# Fitting a nanobody to a bacterial FeoA-like protein

How does a binder cover exposed leucines and glycines while also satisfying the backbone groups and arginines beside them? That is the problem posed by this site on a bacterial ferrous iron transporter FeoA-like domain-containing protein. All structures and binding effects described here are computed, and none is measured.

Target sequence: MASLSQLQVGQSARVDAIAGDTTLGQRLMALGLLPGTQLSVIRVAPLGDPITIETHGGQLSLRRADAQHVTVTVDPAQ

Starting nanobody: QVQLVESGGGLVQAGGSLRLSCAASGAISGFYAMTWFRQAPGKEREFVAAVFIRTDATTYLPSVKGRFTISRDNAKNTVYLQMSSLKPEDTAVYYCGGVDASGGVTVDSKWYWGQGTQVTVSS

Structure prediction before any mutation:
């Protein structure tokens, strides 16, 4: 398993868990990052932060500091 | 500023059903998501359900999936939470929330919250 903050553009993954502050966790879940949901990394800003992901709910940008609290299983490369 | 007003709460026996409504004072078409959260006494606020406005996708807290359904009526600027098979553990104040889509969506995006509606499920 890996942290969402470690993913590169083009990788996709399934959310396993959200750790840390319950306020941040609840916001992330409401924005579409629940355990079992699929995501892909579609963009990383030029300075390496933030990252933009896509879920079934749409696009969401996260600082890596917030993304580090999201544990994922990275999909096999196709 | 958009105002959100919840209604439809009440006292219901275990196994019963309720439908909550959330009326927005303005168009919800500009929101990223409309959400329901709940808060039981002595506990932190808990995510319950979301509908994503542009994709019409939905997500649910696992413990309510299959029992609760979120839906919306854009013409009425209203979001609903149909709750079935209610359990005493569902007792809480239920809050409607909305996430503004303008300027891109982050965890720091502006949230709009209603005042809440009480749901009490007796055994």
């Amino acid at each position: 398993m890996a942290s969402l903050s470690q993913l590169q553009v083009g990788q996709s993954a399934r959310v396993d868990a959200i750790a840390g502050d319950t306020t941040l966790g609840q916001r992330l879940m409401a924005l579409g990052l629940l355990p079992g949901t699929q995501l892909s990394v579609i963009r990383v800003a030029p300075l390496g932060d933030p990252i933009t992901i896509e879920t079934h709910g749409g696009q969401l940008s996260l600082r890596r500091a917030d993304a580090q609290h999201v544990t994922v299983t990275v999909d096999p490369a196709q | 500023q958009v105002q959100l007003v919840e209604s439809g709460g009440g006292l219901v026996q275990a196994g019963g059903s309720l439908r909550l409504s959330c009326a927005a004072s303005g168009a919800i078409s500009g929101f990223y998501a409309m959400t329901w959260f709940r808060q039981a006494p002595g506990k932190e606020r808990e995510f319950v359900a979301a509908v994503f406005i542009r994709t019409d996708a939905t997500t649910y807290l696992p413990s309510v999936k299959g029992r609760f359904t979120i839906s919306r009526d854009n013409a009425k600027n209203t979001v609903y939470l149909q709750m079935s098979s209610l359990k005493p553990e569902d007792t809480a104040v239920y809050y409607c929330g909305g996430v503004d889509a303008s300027g891109g969506v982050t965890v720091d995006s502006k949230w709009y919250w209603g005042q809440g509606t009480q749901v009490t499920v007796s055994s």

Numbering runs sequentially along each chain and follows no antibody scheme. Every change is in the nanobody, and each variant is built on and compared with the reference, the best design so far.

## The target helix and its flanks

Q: Binder A57 in CDR2 touches target H56, and W111 in CDR3 lies against target R27 and A30. What does A57F/W111F do?

A: Predicted binding is improved, and this becomes the reference. F57 adds target G57 to its contacts, F111 adds target L31, and new hydrogen bonds form nearby. Either ring could be responsible.

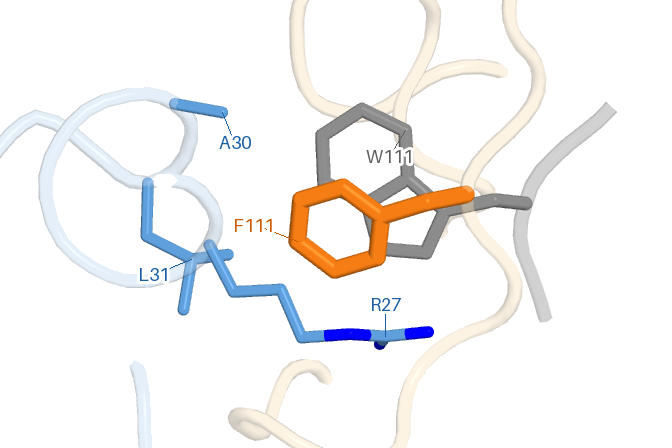
W111F beside target R27, A30 and L31, with the old side chain gray, the new one orange and target residues blue. Throughout, dashed lines are the polar contacts of just the one model drawn; only those that persist from model to model count as bonds in the text.

Q: Binder F111 covers target R27, A30 and L31. What happens with F111Q?

A: Predicted binding is essentially unchanged, so the reference stays. Glutamine keeps only target R27, suggesting that a ring is dispensable here.

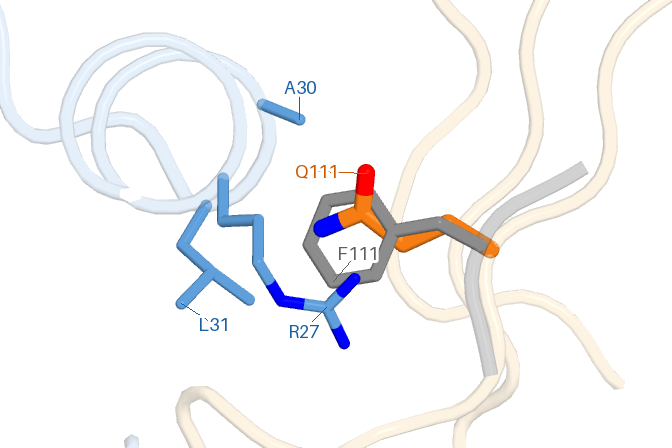
F111Q beside target R27, A30 and L31.

Q: Binder Y32 in CDR1 rests on target L31, G57 and G58. V107 meets target L24 and L28, and its backbone hydrogen-bonds to target R27. How does Y32T/V107L fare?

A: It is predicted to destabilize the complex greatly. L107 reaches further, to target L31, L62 and D66, while T32 loses target G58. Losing tyrosine's broad face may be the cost, though neither change is isolated.

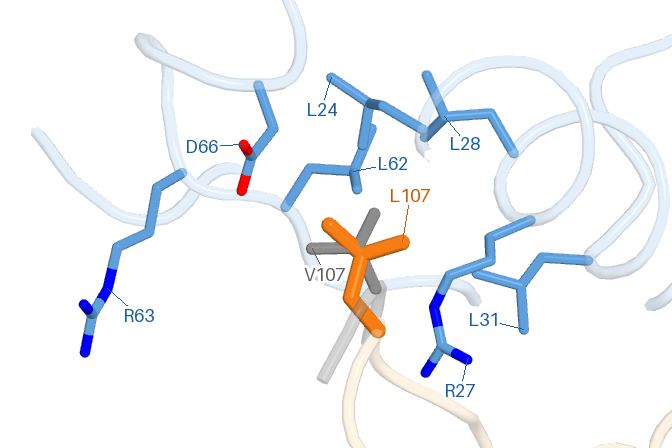
V107L among target L24, L28, L31, L62 and D66.

Q: With binder V107 still against target L24 and L28, what does V107M do alone?

A: Predicted binding stays about level, and valine remains. Methionine leaves target L24 and spreads over R27, L28, L31, L62 and D66. Binder D108 loses its salt bridge to target R63, perhaps offsetting the added packing.

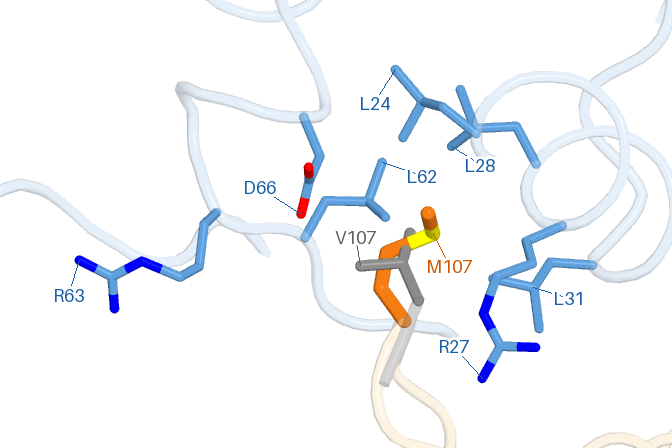
V107M among target L24, L28, L31, L62 and R63.

Q: Binder F52 covers target L31, G32 and G57, T59 touches target L34, and F111 meets target R27, A30 and L31. What about F52V/T59R/F111R?

A: This is expected to hurt badly. The model finds no reliable arrangement of the complex, so new contacts cannot be read. Removing two rings and placing positive charges by a largely nonpolar surface may both contribute.

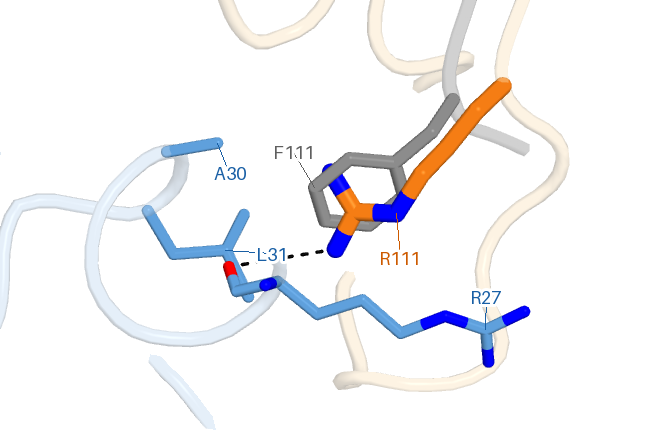
F111R with target R27, A30 and L31.

## The target strand and glycine-bearing loops

Q: Binder T106 sits against S61 on a target strand. What follows from T106S?

A: The change is predicted to stabilize the complex and joins the reference. Serine only grazes target L31 and S61, so the contacts do not explain the gain. Dropping a methyl group might let CDR3 settle more easily.

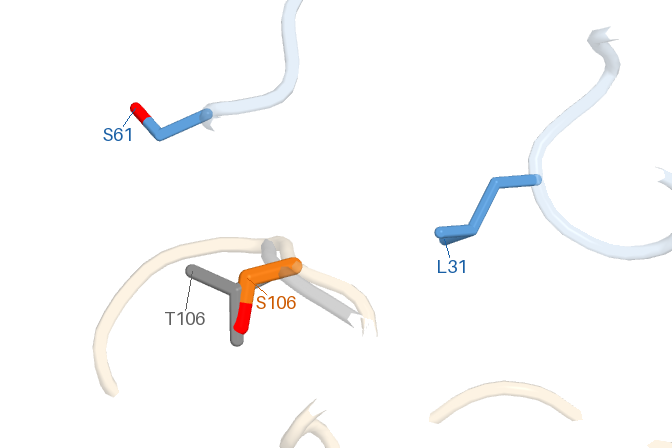
T106S beside target L31 and S61.

Q: Binder Y32 contacts target L31 and G58, F52 covers target L31, G32 and G57, and F57 meets target H56 and G57. What does Y32D/F52L/F57Y do?

A: Predicted binding is sharply reduced. The nanobody shifts, D32 hardly reaches target L31, and L52 loses target G32, while Y57 keeps its partners. Flat rings can lie close against glycine backbone, a fit that aspartate and leucine probably cannot match.

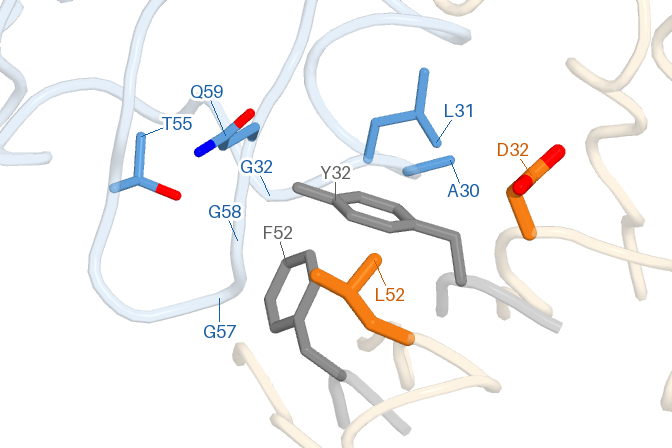
F52L and Y32D near target L31, G32, G57 and G58.

Q: Binder F52 spans target L31, G32 and G57, while F111 lies on target R27, A30 and L31. How does F52T/F111S fare?

A: It is predicted to destabilize the complex severely. T52 retains only target G57, and S111 has no lasting contact. Since position 111 tolerates glutamine, F52T is the likelier cause, although the shorter serine may contribute.

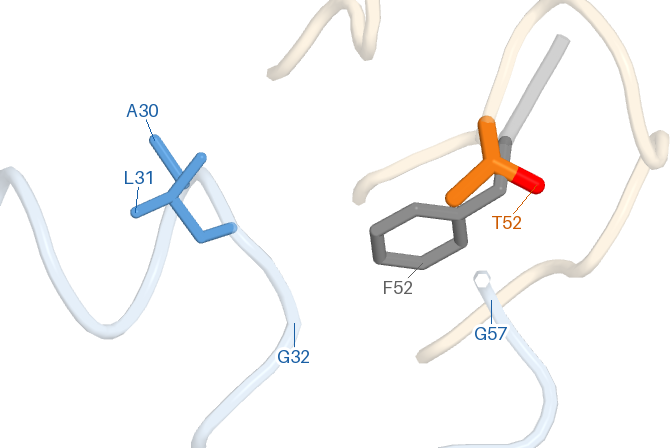
F52T near target A30, L31, G32 and G57.

Q: Binder D56 has no persistent partner, F57 touches target H56 and G57, and V105 rests on target L60 while pairing backbones with target S61. What about D56G/F57A/V105I?

A: Predicted binding is reduced. G56 still makes no lasting contact, and I105 keeps valine's partners. A57 loses target G57, and binder T55 loses its hydrogen bond there, so a looser hold on that loop is a plausible cause.

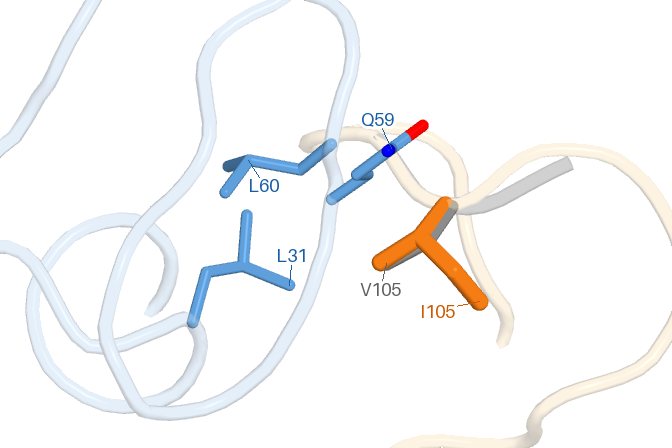
V105I near target L31, Q59 and L60.

## The helix end and the interface rim

Q: Binder A33 skims target A30, S106 grazes target L31 and S61, and F111 covers target R27, A30 and L31. What does A33S/S106T/F111W do?

A: It is expected to hurt. S33 hydrogen-bonds to the backbone of target A30, but W111 misses target L31, and binder F37 loses target M29 and A30. The two reversions probably outweigh anything the new bond offers.

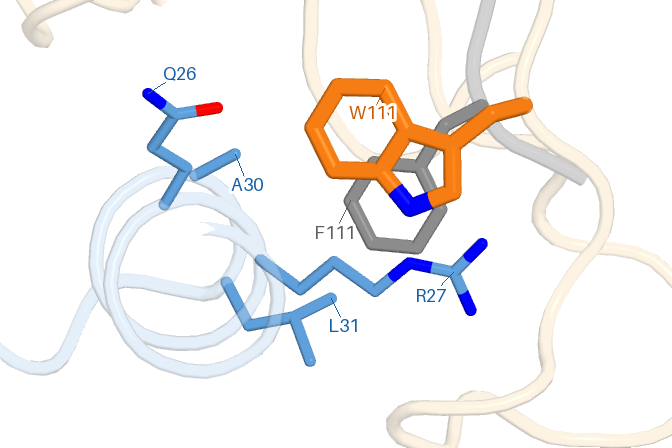
F111W beside target Q26, R27, A30 and L31.

Q: Binder F57 meets target H56 and G57, T59 touches target L34, and D108 forms a salt bridge with target R63. What happens with F57Q/T59N/D108N?

A: The variant is predicted to destabilize the complex. N59 still touches target L34, but Q57 loses target G57, and neutral N108 gives up the salt bridge. Either loss could matter.

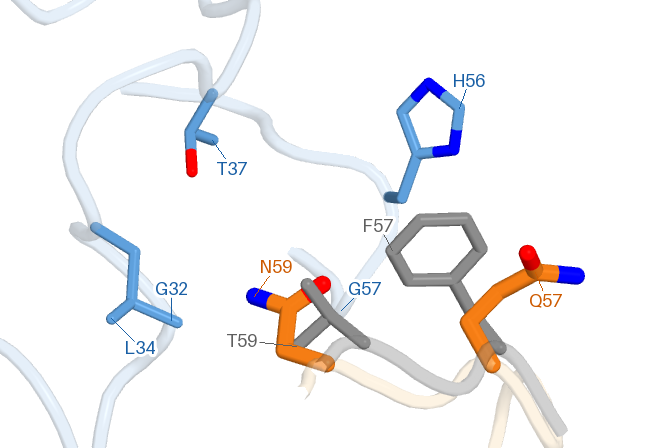
T59N and F57Q near target L34, T37, H56 and G57.

Q: Binder F52 lies over target L31, G32 and G57, and V107 contacts target L24, R27 and L28. How does F52W/V107M fare?

A: Predicted binding is about the same, and the reference stands. W52 adds target A30, and M107 extends to target L31, L62 and D66. Binder T55 loses its hydrogen bond to target G57, so gains and losses may cancel.

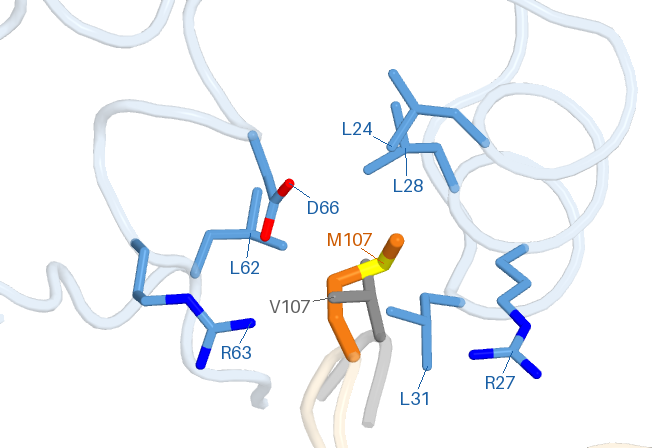
V107M with target L24, R27, L28, L62 and D66.

Q: Binder F52 covers target L31, G32 and G57, V105 adjoins target L60 and S61, and D108 pairs with target R63. What about F52L/V105I/D108M?

A: Predicted binding is greatly reduced, and no dependable bound structure emerges. Removing a ring and a charge pair together may weaken two separate anchors.

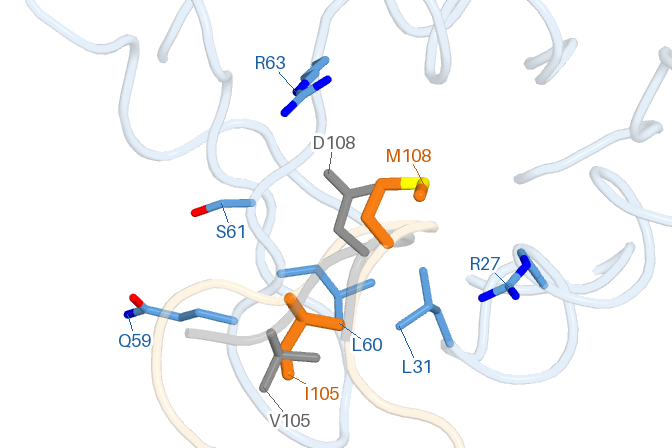
V105I and D108M with target R27, L60, S61 and R63.

Q: Binder F52 again starts on target L31, G32 and G57. What does F52W do alone?

A: It is expected to hurt. Tryptophan adds target A30, but binder T55 and F57 both lose hold of target G57. The larger ring may displace its neighbors, a cost that M107 appears to offset in the earlier pairing.

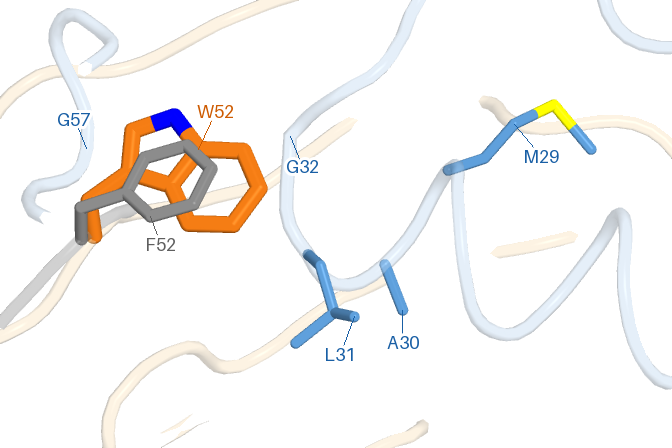
F52W near target A30, L31, G32 and G57.

## The exposed backbone around target A30

Q: Binder A33 only brushes target A30. What does A33S do alone?

A: Predicted binding is effectively unchanged, so alanine stays. The hydroxyl bonds to the backbone of target A30, while binder F37 loses contact with that residue. The bond may merely repay the cost of taking a hydroxyl out of water.

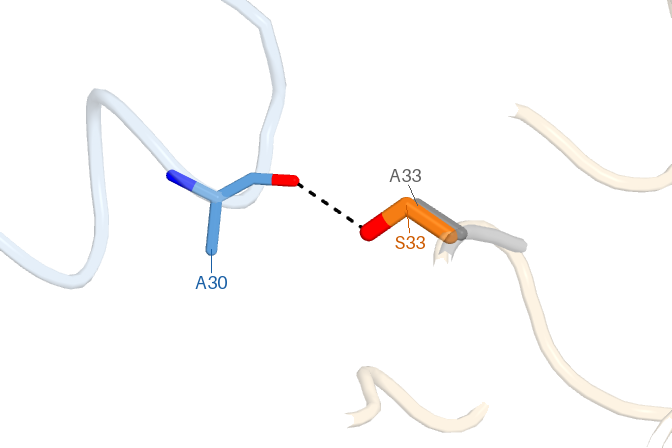
A33S beside target A30.

Q: Binder A33 skims target A30, T59 rests on target L34, and V107 contacts target L24, R27 and L28. How does A33S/T59S/V107M fare?

A: It is expected to help and becomes the reference. S33 bonds to target A30's backbone, S59 lightly touches target L34 and T37, and M107 lies among target R27, L28, L31, L62 and D66. Binder Y32 gains a hydrogen bond to target L31, and F52 trades target L31 for L34, perhaps using room freed at position 59. A33S and V107M each look neutral alone, so T59S or the combination may be responsible.

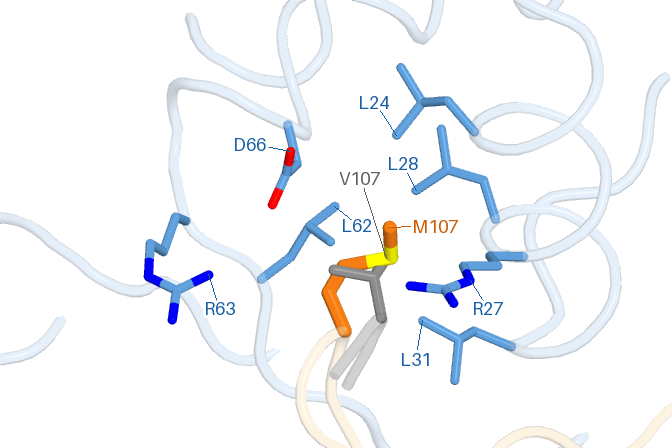
V107M amid target R27, L28, L31, L62 and D66.

Q: Binder Y32 hydrogen-bonds to the target backbone at L31, S33 does so at target A30, and T55 at target H56 and G57. What does Y32T/S33M/T55H do?

A: It is predicted to destabilize the complex greatly, and the model cannot place the nanobody with confidence. The replacements probably disrupt hydrogen bonds that depend on precise side-chain reach.

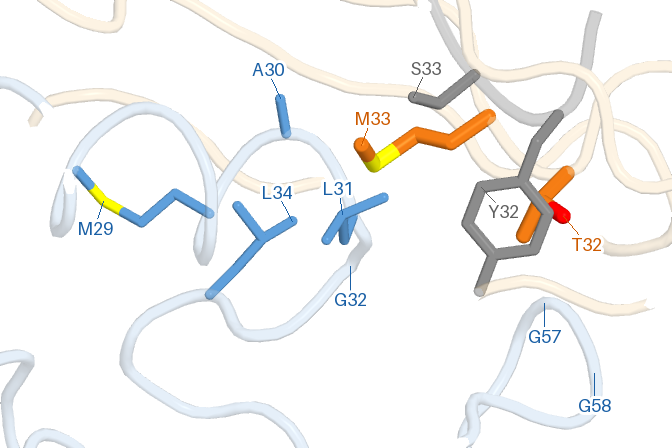
Y32T and S33M with target A30, L31, G57 and G58.

## The whole interface

The best design carries A33S/A57F/T59S/T106S/V107M/W111F. Its predicted binding is greatly improved over the start, and its interface is modelled with confidence.

Final nanobody: QVQLVESGGGLVQAGGSLRLSCAASGAISGFYSMTWFRQAPGKEREFVAAVFIRTDFTSYLPSVKGRFTISRDNAKNTVYLQMSSLKPEDTAVYYCGGVDASGGVSMDSKFYWGQGTQVTVSS

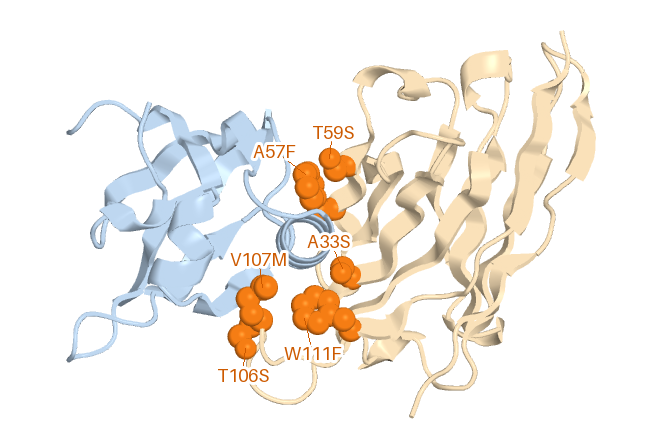
The final complex, with the target pale blue, the binder pale orange and side chains that differ from the start as orange spheres.

The predictions favor aromatic rings at binder positions 32, 52 and 57, laid over the target's glycine-bearing loops, although most of this evidence comes from combined changes. Phenylalanine suits position 52: tryptophan alone reduces predicted binding, and every variant with a smaller residue there fares far worse.

In CDR3, the favored design pairs V105 with the target strand, follows it with a small serine at 106, sets nonpolar M107 among the target's leucines and keeps acidic D108 opposite target R63. Position 111 accepts phenylalanine or glutamine. Binder Y32, S33 and T55 offer hydroxyls to exposed target backbone, though S33, S59 and M107 improve on the reference only as a set.

The predictions argue against stripping rings from the interface, especially while adding charges near its nonpolar center, and against adding bulk merely to touch more of the target.